Fitting a nanobody to a DUF6362 protein

How does a binder grip a surface where greasy side chains sit among charged ones? It has to cover the hydrocarbon without stranding any charge away from water or a partner. That is the problem posed by this largely helical site on a DUF6362 domain-containing protein from the methanotrophic gill symbiont of Bathymodiolus platifrons.

Target sequence: MSWTEKMVAERFEACVKTLRKLPAVRMGGYVSAWPDIVYTPKEINRQEPKPIRFTALPDEITRMEETLTWIHWVNEAERHLIWLRAYRVPWRVVARKTGVPRTSAQRYWEEALRKIARCLEAERNAA

Starting nanobody: QVQLQESGGGLVQAGGSLRLSCAASGNPLDLLLLGWYRQAPGKEREFVAAIALLGTAVYADSVKGRFTISRDNAKNTVYLQMNSLKPEDTAVYYCASIITDYWGQGTQVTVSS

Structure prediction before any mutation:
């Protein structure tokens, strides 16, 4: 089945859901315990000595990481639109934040998704 | 705030190898997808490679098979192993936090023929 704009958009929405399950760290030089926060059933048996969350599943993390790599195919402005919509920011707010009329923002967002879908198809065909 | 410090650039002969390092720090979001871009004189900055936290990596077609990106999460350091270097690999190489669109200062790589 070919990649569609809708499928790409859905993967970015799923990526955001998985990102929300990851622990937060304070800004400015603080250390993250990334490898340990994903899967340690032992931590269920201990007190959580650190504010670490374990709600993300292995497959969710794998799909999130794959989806994250796709953003290298689009530019900074396109990434901003993709992330705003992946967080489900309403189009009126997207237009305000970007300074782009709502209809234009929708069109640019769709084109960014199409670009990613075409790159994914190109990789599939080359494999 | 994300901080990125590149090192390991230099002059190398064609066919040689070089290993770049990037010491990174920041919030978890800043560190989720780290990578390398490069910019040759008179050209636009182009993507080289990226690696996600658990090791998922992608490469530009021009470097596949020659460059390997890796990361050491205990040190928060990303590496770019560059083998079989060509003169067209000559550029300033920038470490990047790709999700947050933040770049380091860059390190010069020069490949002589």
């Amino acid at each position: 089945m070919s990649w569609t704009e809708k499928m790409v958009a859905e993967r970015f929405e799923a990526c955001v859901k998985t990102l929300r399950k990851l622990p937060a760290v304070r800004m400015g030089g603080y250390v993250s315990a990334w490898p340990d926060i994903v899967y340690t059933p032992k931590e269920i048996n201990r007190q959580e000595p650190k504010p670490i969350r374990f709600t993300a599943l292995p497959d969710e993390i794998t799909r999130m990481e794959e989806t994250l790599t796709w953003i290298h195919w689009v530019n900074e402005a396109e990434r901003h639109l993709i992330w705003l919509r992946a967080y489900r920011v309403p189009w009126r707010v997207v237009a305000r934040k970007t300074g782009v009329p709502r209809t234009s923002a929708q069109r640019y967002w769709e084109e960014a998704l199409r670009k990613i879908a075409r790159c994914l198809e190109a990789e599939r065909n080359a494999a | 705030q994300v901080q990125l410090q590149e090192s390991g650039g230099g002059l190398v002969q064609a066919g040689g190898s070089l290993r770049l390092s990037c010491a990174a720090s920041g919030n978890p979001l800043d560190l989720l997808l780290l990578g390398w871009y490069r910019q040759a004189p008179g050209k636009e900055r182009e993507f080289v490679a990226a690696i996600a936290l658990l090791g998922t990596a992608v490469y530009a077609d021009s470097v596949k098979g020659r460059f390997t990106i890796s990361r050491d999460n205990a040190k928060n350091t990303v590496y770019l192993q560059m083998n079989s270097l060509k003169p067209e690999d000559t550029a300033v190489y920038y470490c990047a936090s790709i999700i947050t669109d933040y770049w380091g200062q860059g390190t010069q790589v020069t490949v002589s023929s």

The structures and binding effects described here are plausible, but all are computed and none is measured. Numbering runs sequentially along each chain, without an antibody scheme. Every edit is in the binder, and each mutant is built from and compared with the current lead, initially the starting nanobody.

1. Q: What does G26P+L33R do in CDR1? G26 has no steady partner, while L33 rests against target T69 and I71. A: The mutant is predicted to impair binding severely, and no reliable docked arrangement emerges. Arginine may bury a charge where leucine fits, or proline may distort the loop.

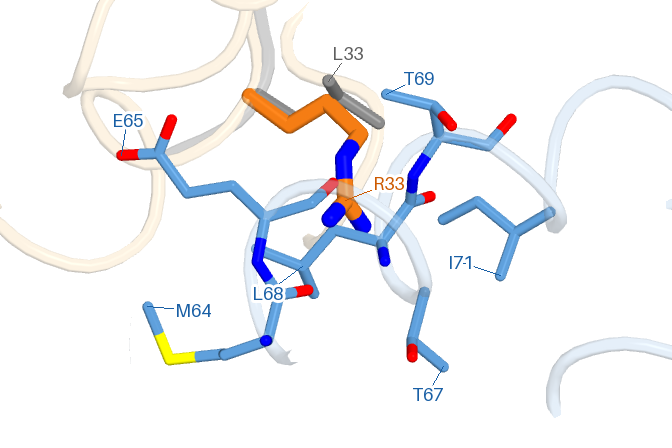
L33R, overlaid on the earlier design's pose near target L68, T69 and I71, with the old side chain gray, the new one orange and target residues blue. The close-ups each come from a single predicted structure, whose polar contacts are dashed; the text goes by what most predictions agree on, which may be fewer bonds.

2. Q: How does L32V+D101N fare? L32 grazes target L19 and L68. D101, in CDR3, forms a salt bridge with target R79 but lies against the like-charged E76. A: The pair is predicted to destabilize the complex. V32 still only grazes, N101 hydrogen-bonds to R79, and the binder shifts, bringing its I99 to target W83. The salt bridge may be worth more than relief from the repulsion.

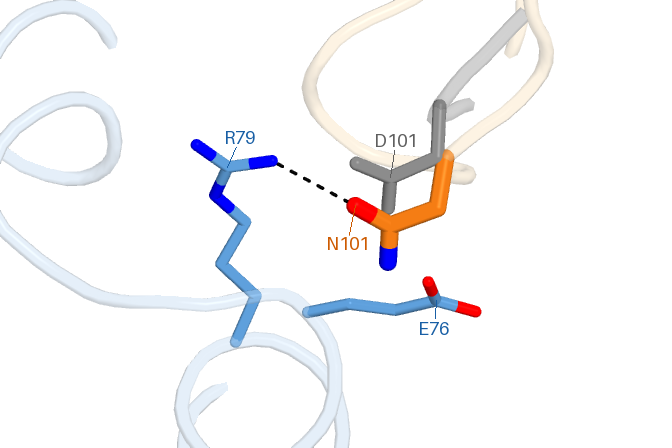
D101N beside target E76 and R79.

3. Q: What about P28L+I99L? P28 in CDR1 touches target A24, and I99 in CDR3 touches target L68 and I71. A: This mutant is predicted to improve binding and becomes the current lead. In an adjusted pose, L28 meets target L22 and V25. L99 keeps both partners and adds target W34, through packing and a backbone hydrogen bond. Either leucine could help by covering more nonpolar surface.

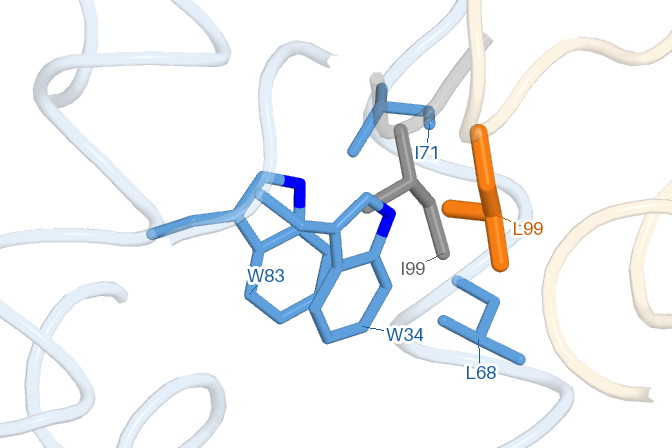
I99L among target W34, L68, I71 and W83.

4. Q: What follows from N27F+A52K? N27 lies against target V25 and hydrogen-bonds to the backbone of target R26, while A52 in CDR2 touches target E65. A: The edits are predicted to destabilize the complex greatly, leaving no trustworthy pose. Lysine could in principle pair with E65, but may not fit where alanine does. Phenylalanine also lacks asparagine's hydrogen-bonding amide.

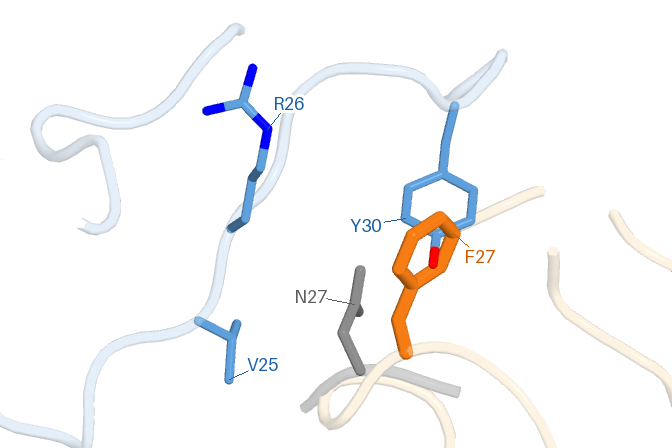
N27F, superimposed on the earlier design's pose near target V25, R26 and Y30.

5. Q: Where does T56N+L99A lead? T56 in CDR2 hydrogen-bonds to target E65 and touches E65 and E66, while L99 engages target W34, L68 and I71. A: It is predicted to impair binding. Both new residues make only glancing contacts, and as the binder moves, its L29 leaves W34. Lost packing and lost hydrogen bonds probably both matter.

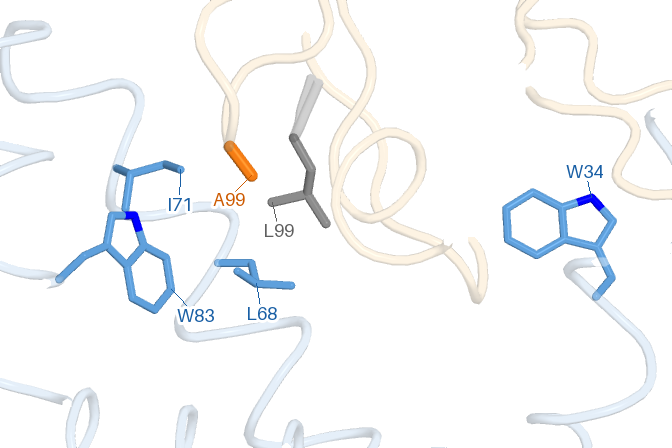
L99A with target W34, L68, I71 and W83.

6. Q: What happens with L28I+L54P? L28 contacts target L22 and V25. L54 in CDR2 contacts target I61 and E65, and its backbone hydrogen-bonds to E65. A: The mutant is predicted to impair binding heavily and cannot be placed with confidence. Proline has no backbone NH to offer a carboxylate, making it the likelier cause, though isoleucine's branching could contribute.

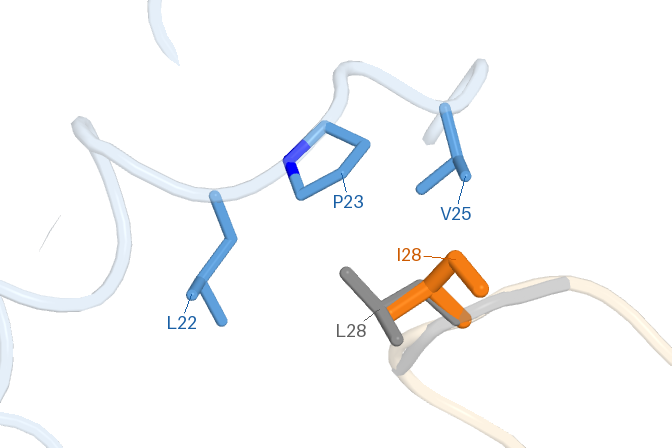
L28I, mapped onto the earlier design's pose beside target L22, P23 and V25.

7. Q: How does N27I+L99M compare? N27 holds target V25 and the R26 backbone, and L99 holds target W34, L68 and I71. A: This combination is predicted to destabilize the complex. The binder repositions, and I27 finds no lasting partner. M99 touches target L68 and W83 but gives up W34 and I71, suggesting that shape matters here as well as greasiness.

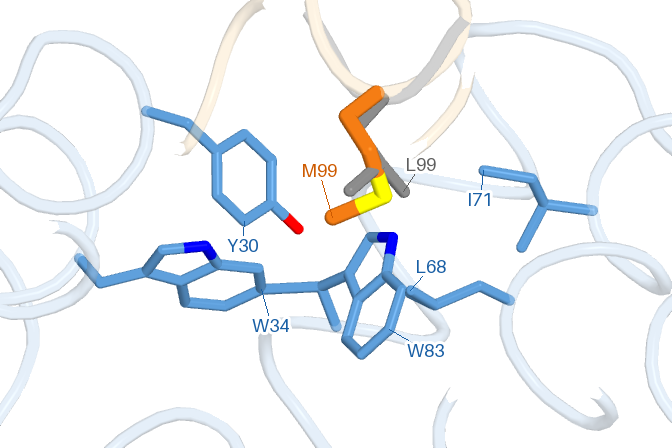
L99M near target Y30, W34, L68, I71 and W83.

8. Q: What comes of L54F+I98L? L54 sits against target I61 and E65. I98 in CDR3 touches target I71, with a backbone hydrogen bond to target R79. A: The pair is predicted to stabilize the complex and takes over as the current lead. As the binder resettles, F54 adds target L22, L98 trades I71 for target H72 while keeping its hydrogen bond, and binder G55 gains a backbone bond to E65. The ring plausibly spans the nonpolar patch more fully, though the credit cannot be divided.

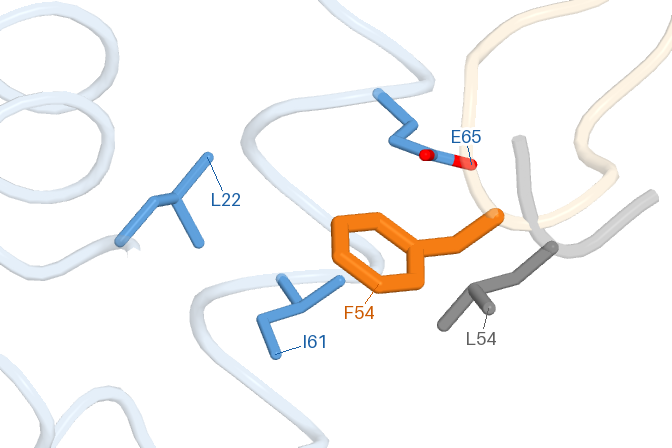
L54F with target L22, I61 and E65.

9. Q: And T56N+L98I, which restores the earlier isoleucine? T56 now bonds to target E65 through both backbone and side chain and touches E66, while L98 leans on target H72. A: The result is predicted to impair binding sharply. N56 loses the side-chain bond and E66, and I98 returns to target I71. In the altered pose, binder L32 and L33 leave target L68, and F54 leaves target L22. Small local changes appear to unseat distant contacts.

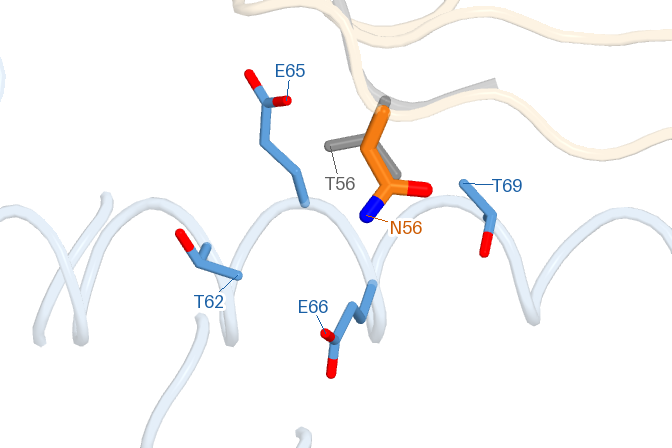
T56N among target T62, E65, E66 and T69.

10. Q: What is the effect of L98N+D101W? L98 contacts target H72 and the nearby R79, which also forms the salt bridge with D101. A: These edits are predicted to destabilize the complex drastically. W101 moves to target A33 and W34, and N98 merely brushes W34. The displaced binder makes new hydrogen bonds from CDR1, but its L33, Y37 and F54 lose target T69, R79 and L22, respectively. Releasing R79 probably removes an anchor.

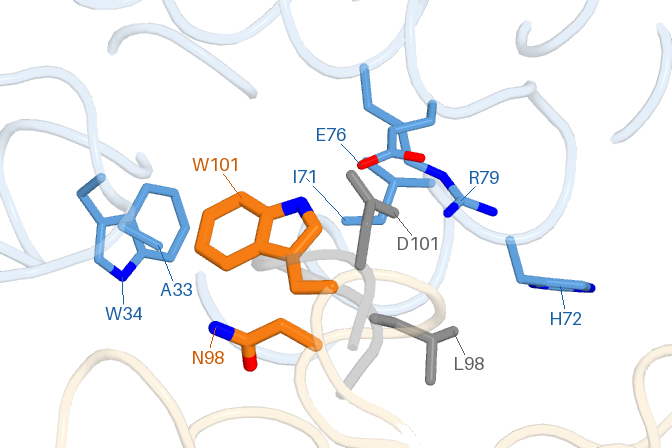
D101W and L98N with target A33, W34, H72, E76 and R79.

11. Q: What does L53R+F54N do in CDR2? Both old residues hydrogen-bond to target E65 through their backbones, and F54 also covers target L22 and I61. A: The mutant is predicted to impair binding. Those backbone bonds survive, but R53 forms no salt bridge and N54 abandons the nonpolar patch. The binder slips, and its G55 and T56 lose their bonds to E65. The ring may help hold this loop in place.

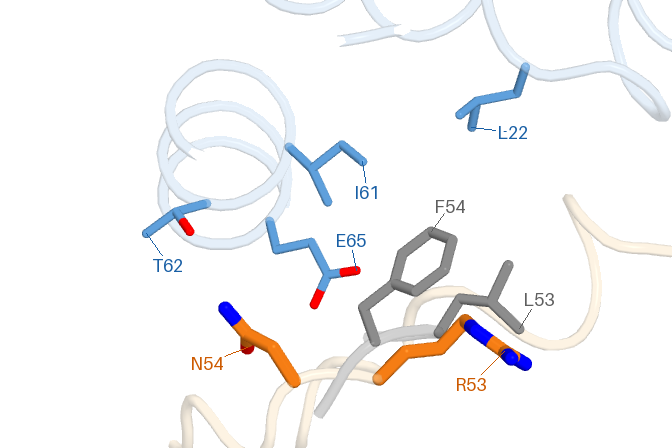
F54N and L53R near target L22, I61, T62 and E65.

12. Q: How about N27V+A52R? N27 now only skims target M27, Y30 and S32, and A52 still abuts target E65. A: The pair is predicted to impair binding profoundly, with no dependable model of the complex. As with lysine, a long cation at position 52 may crowd E65, although both mutants also change N27.

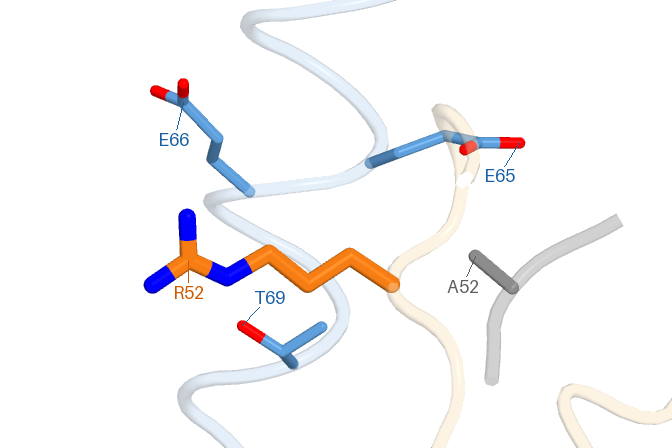
A52R, placed on the earlier design's pose near target E65, E66 and T69.

13. Q: What does L28R+A57T bring? L28 now just brushes target P23, and A57 in CDR2 has no regular partner. A: Binding is predicted to stay about the same, so the current lead stands. R28 lies against target A24 and Y30, while T57 remains unengaged. Position 28 is probably exposed enough to leave a charge in water.

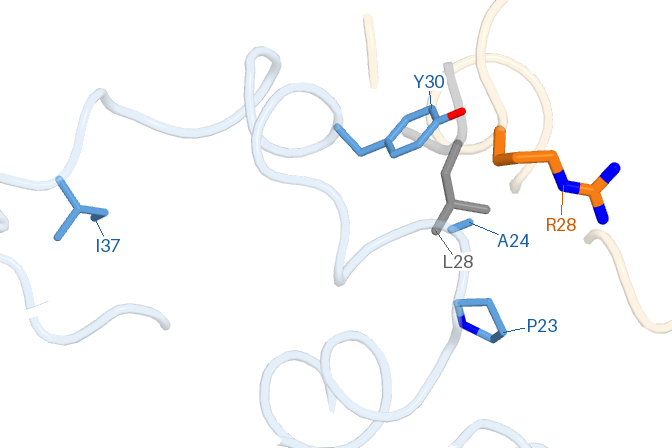
L28R beside target P23, A24, Y30 and I37.

14. Q: What results from L29W+T100S? L29 in CDR1 touches target W34, and T100 in CDR3 makes no consistent contact. A: The mutant is predicted to improve binding and is the new current lead. W29 keeps W34 and adds target P35 and W83, although binder L32 loses target L68. S100 stays unengaged, so the broad indole ring is the likelier, though not isolated, source of the gain.

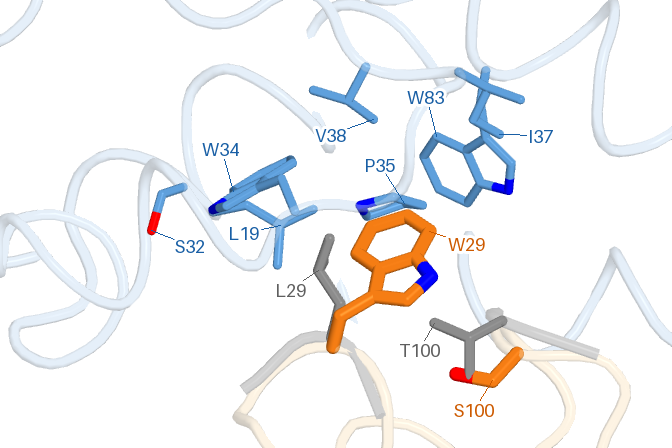
L29W and T100S, with target W34, P35, V38 and W83.

15. Q: How does F54E+G55H turn out? F54 covers target L22, I61 and E65, and both old backbones hydrogen-bond to E65. A: It is predicted to destabilize the complex severely, and no credible pose is found. Glutamate would put negative charge beside E65, and histidine may disfavor a turn that glycine allows.

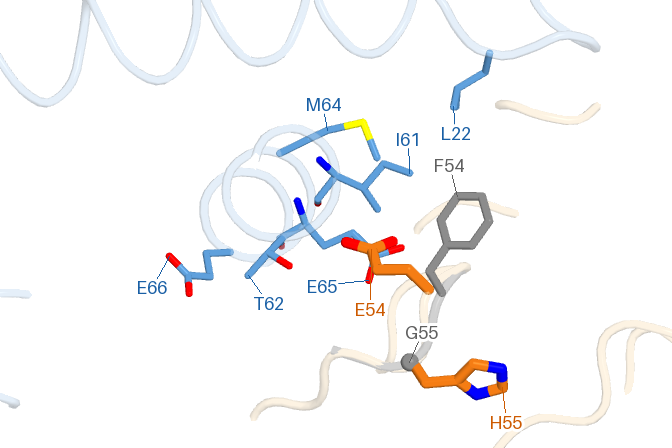
F54E and G55H, overlaid on the earlier design's pose near target L22, I61 and E65.

16. Q: What does L53V+L98A change? L53 makes a backbone bond to target E65, while L98 touches target H72 and bonds to R79. A: The pair is predicted to impair binding. V53 keeps its bond, but A98 only skims target I71 and R79. Binder V58 picks up H72, while W29 loses target P35. Alanine is probably too small to brace CDR3.

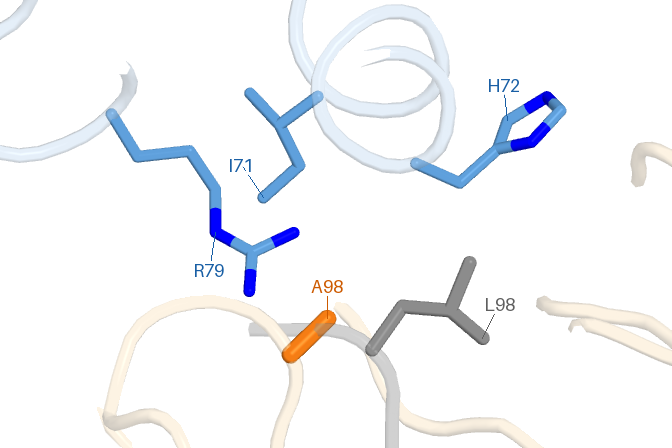
L98A with target I71, H72 and R79.

The best design overall is mutant 14, which carries P28L+L29W+L54F+I98L+L99L's parent edit I99L, along with T100S. Its modelled interface is confident, and it is predicted to bind far better than the starting nanobody.

Final nanobody: QVQLQESGGGLVQAGGSLRLSCAASGNLWDLLLLGWYRQAPGKEREFVAAIALFGTAVYADSVKGRFTISRDNAKNTVYLQMNSLKPEDTAVYYCASLLSDYWGQGTQVTVSS

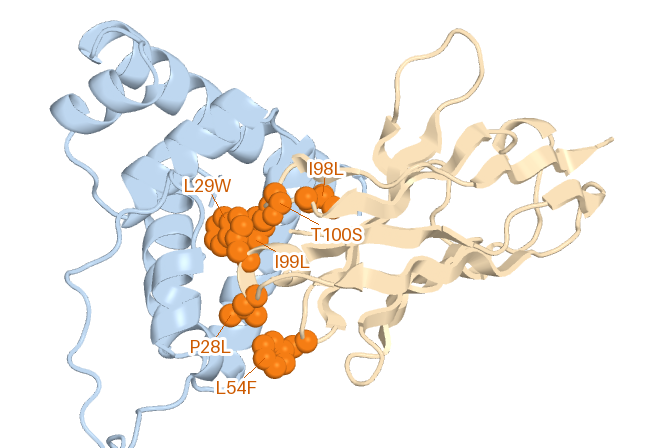
The final complex, with the target pale blue, the binder pale orange and side chains that differ from the start as orange spheres.

What does this target want? The predictions favor nonpolar packing between two polar anchors. At one, target E65 takes backbone hydrogen bonds from binder residues 53 to 56 and a side-chain bond from T56, with a small alanine alongside at 52. At the other, target R79 meets binder D101 and the backbone of 98.

For packing, the predictions favor tryptophan at binder position 29 against target W34, P35 and W83, and phenylalanine at 54 over target L22 and I61. Leucines suit binder 33 and 99 along target L68 and I71, and 98 beside target H72. Position 28 appears more tolerant.

Since every edit comes paired with another, the cautions are inferences. The predictions argue against long cations at 33 or 52, proline or polar side chains at 54, asparagine at 56, shrinking 98 or 99, and removing the charge at 101.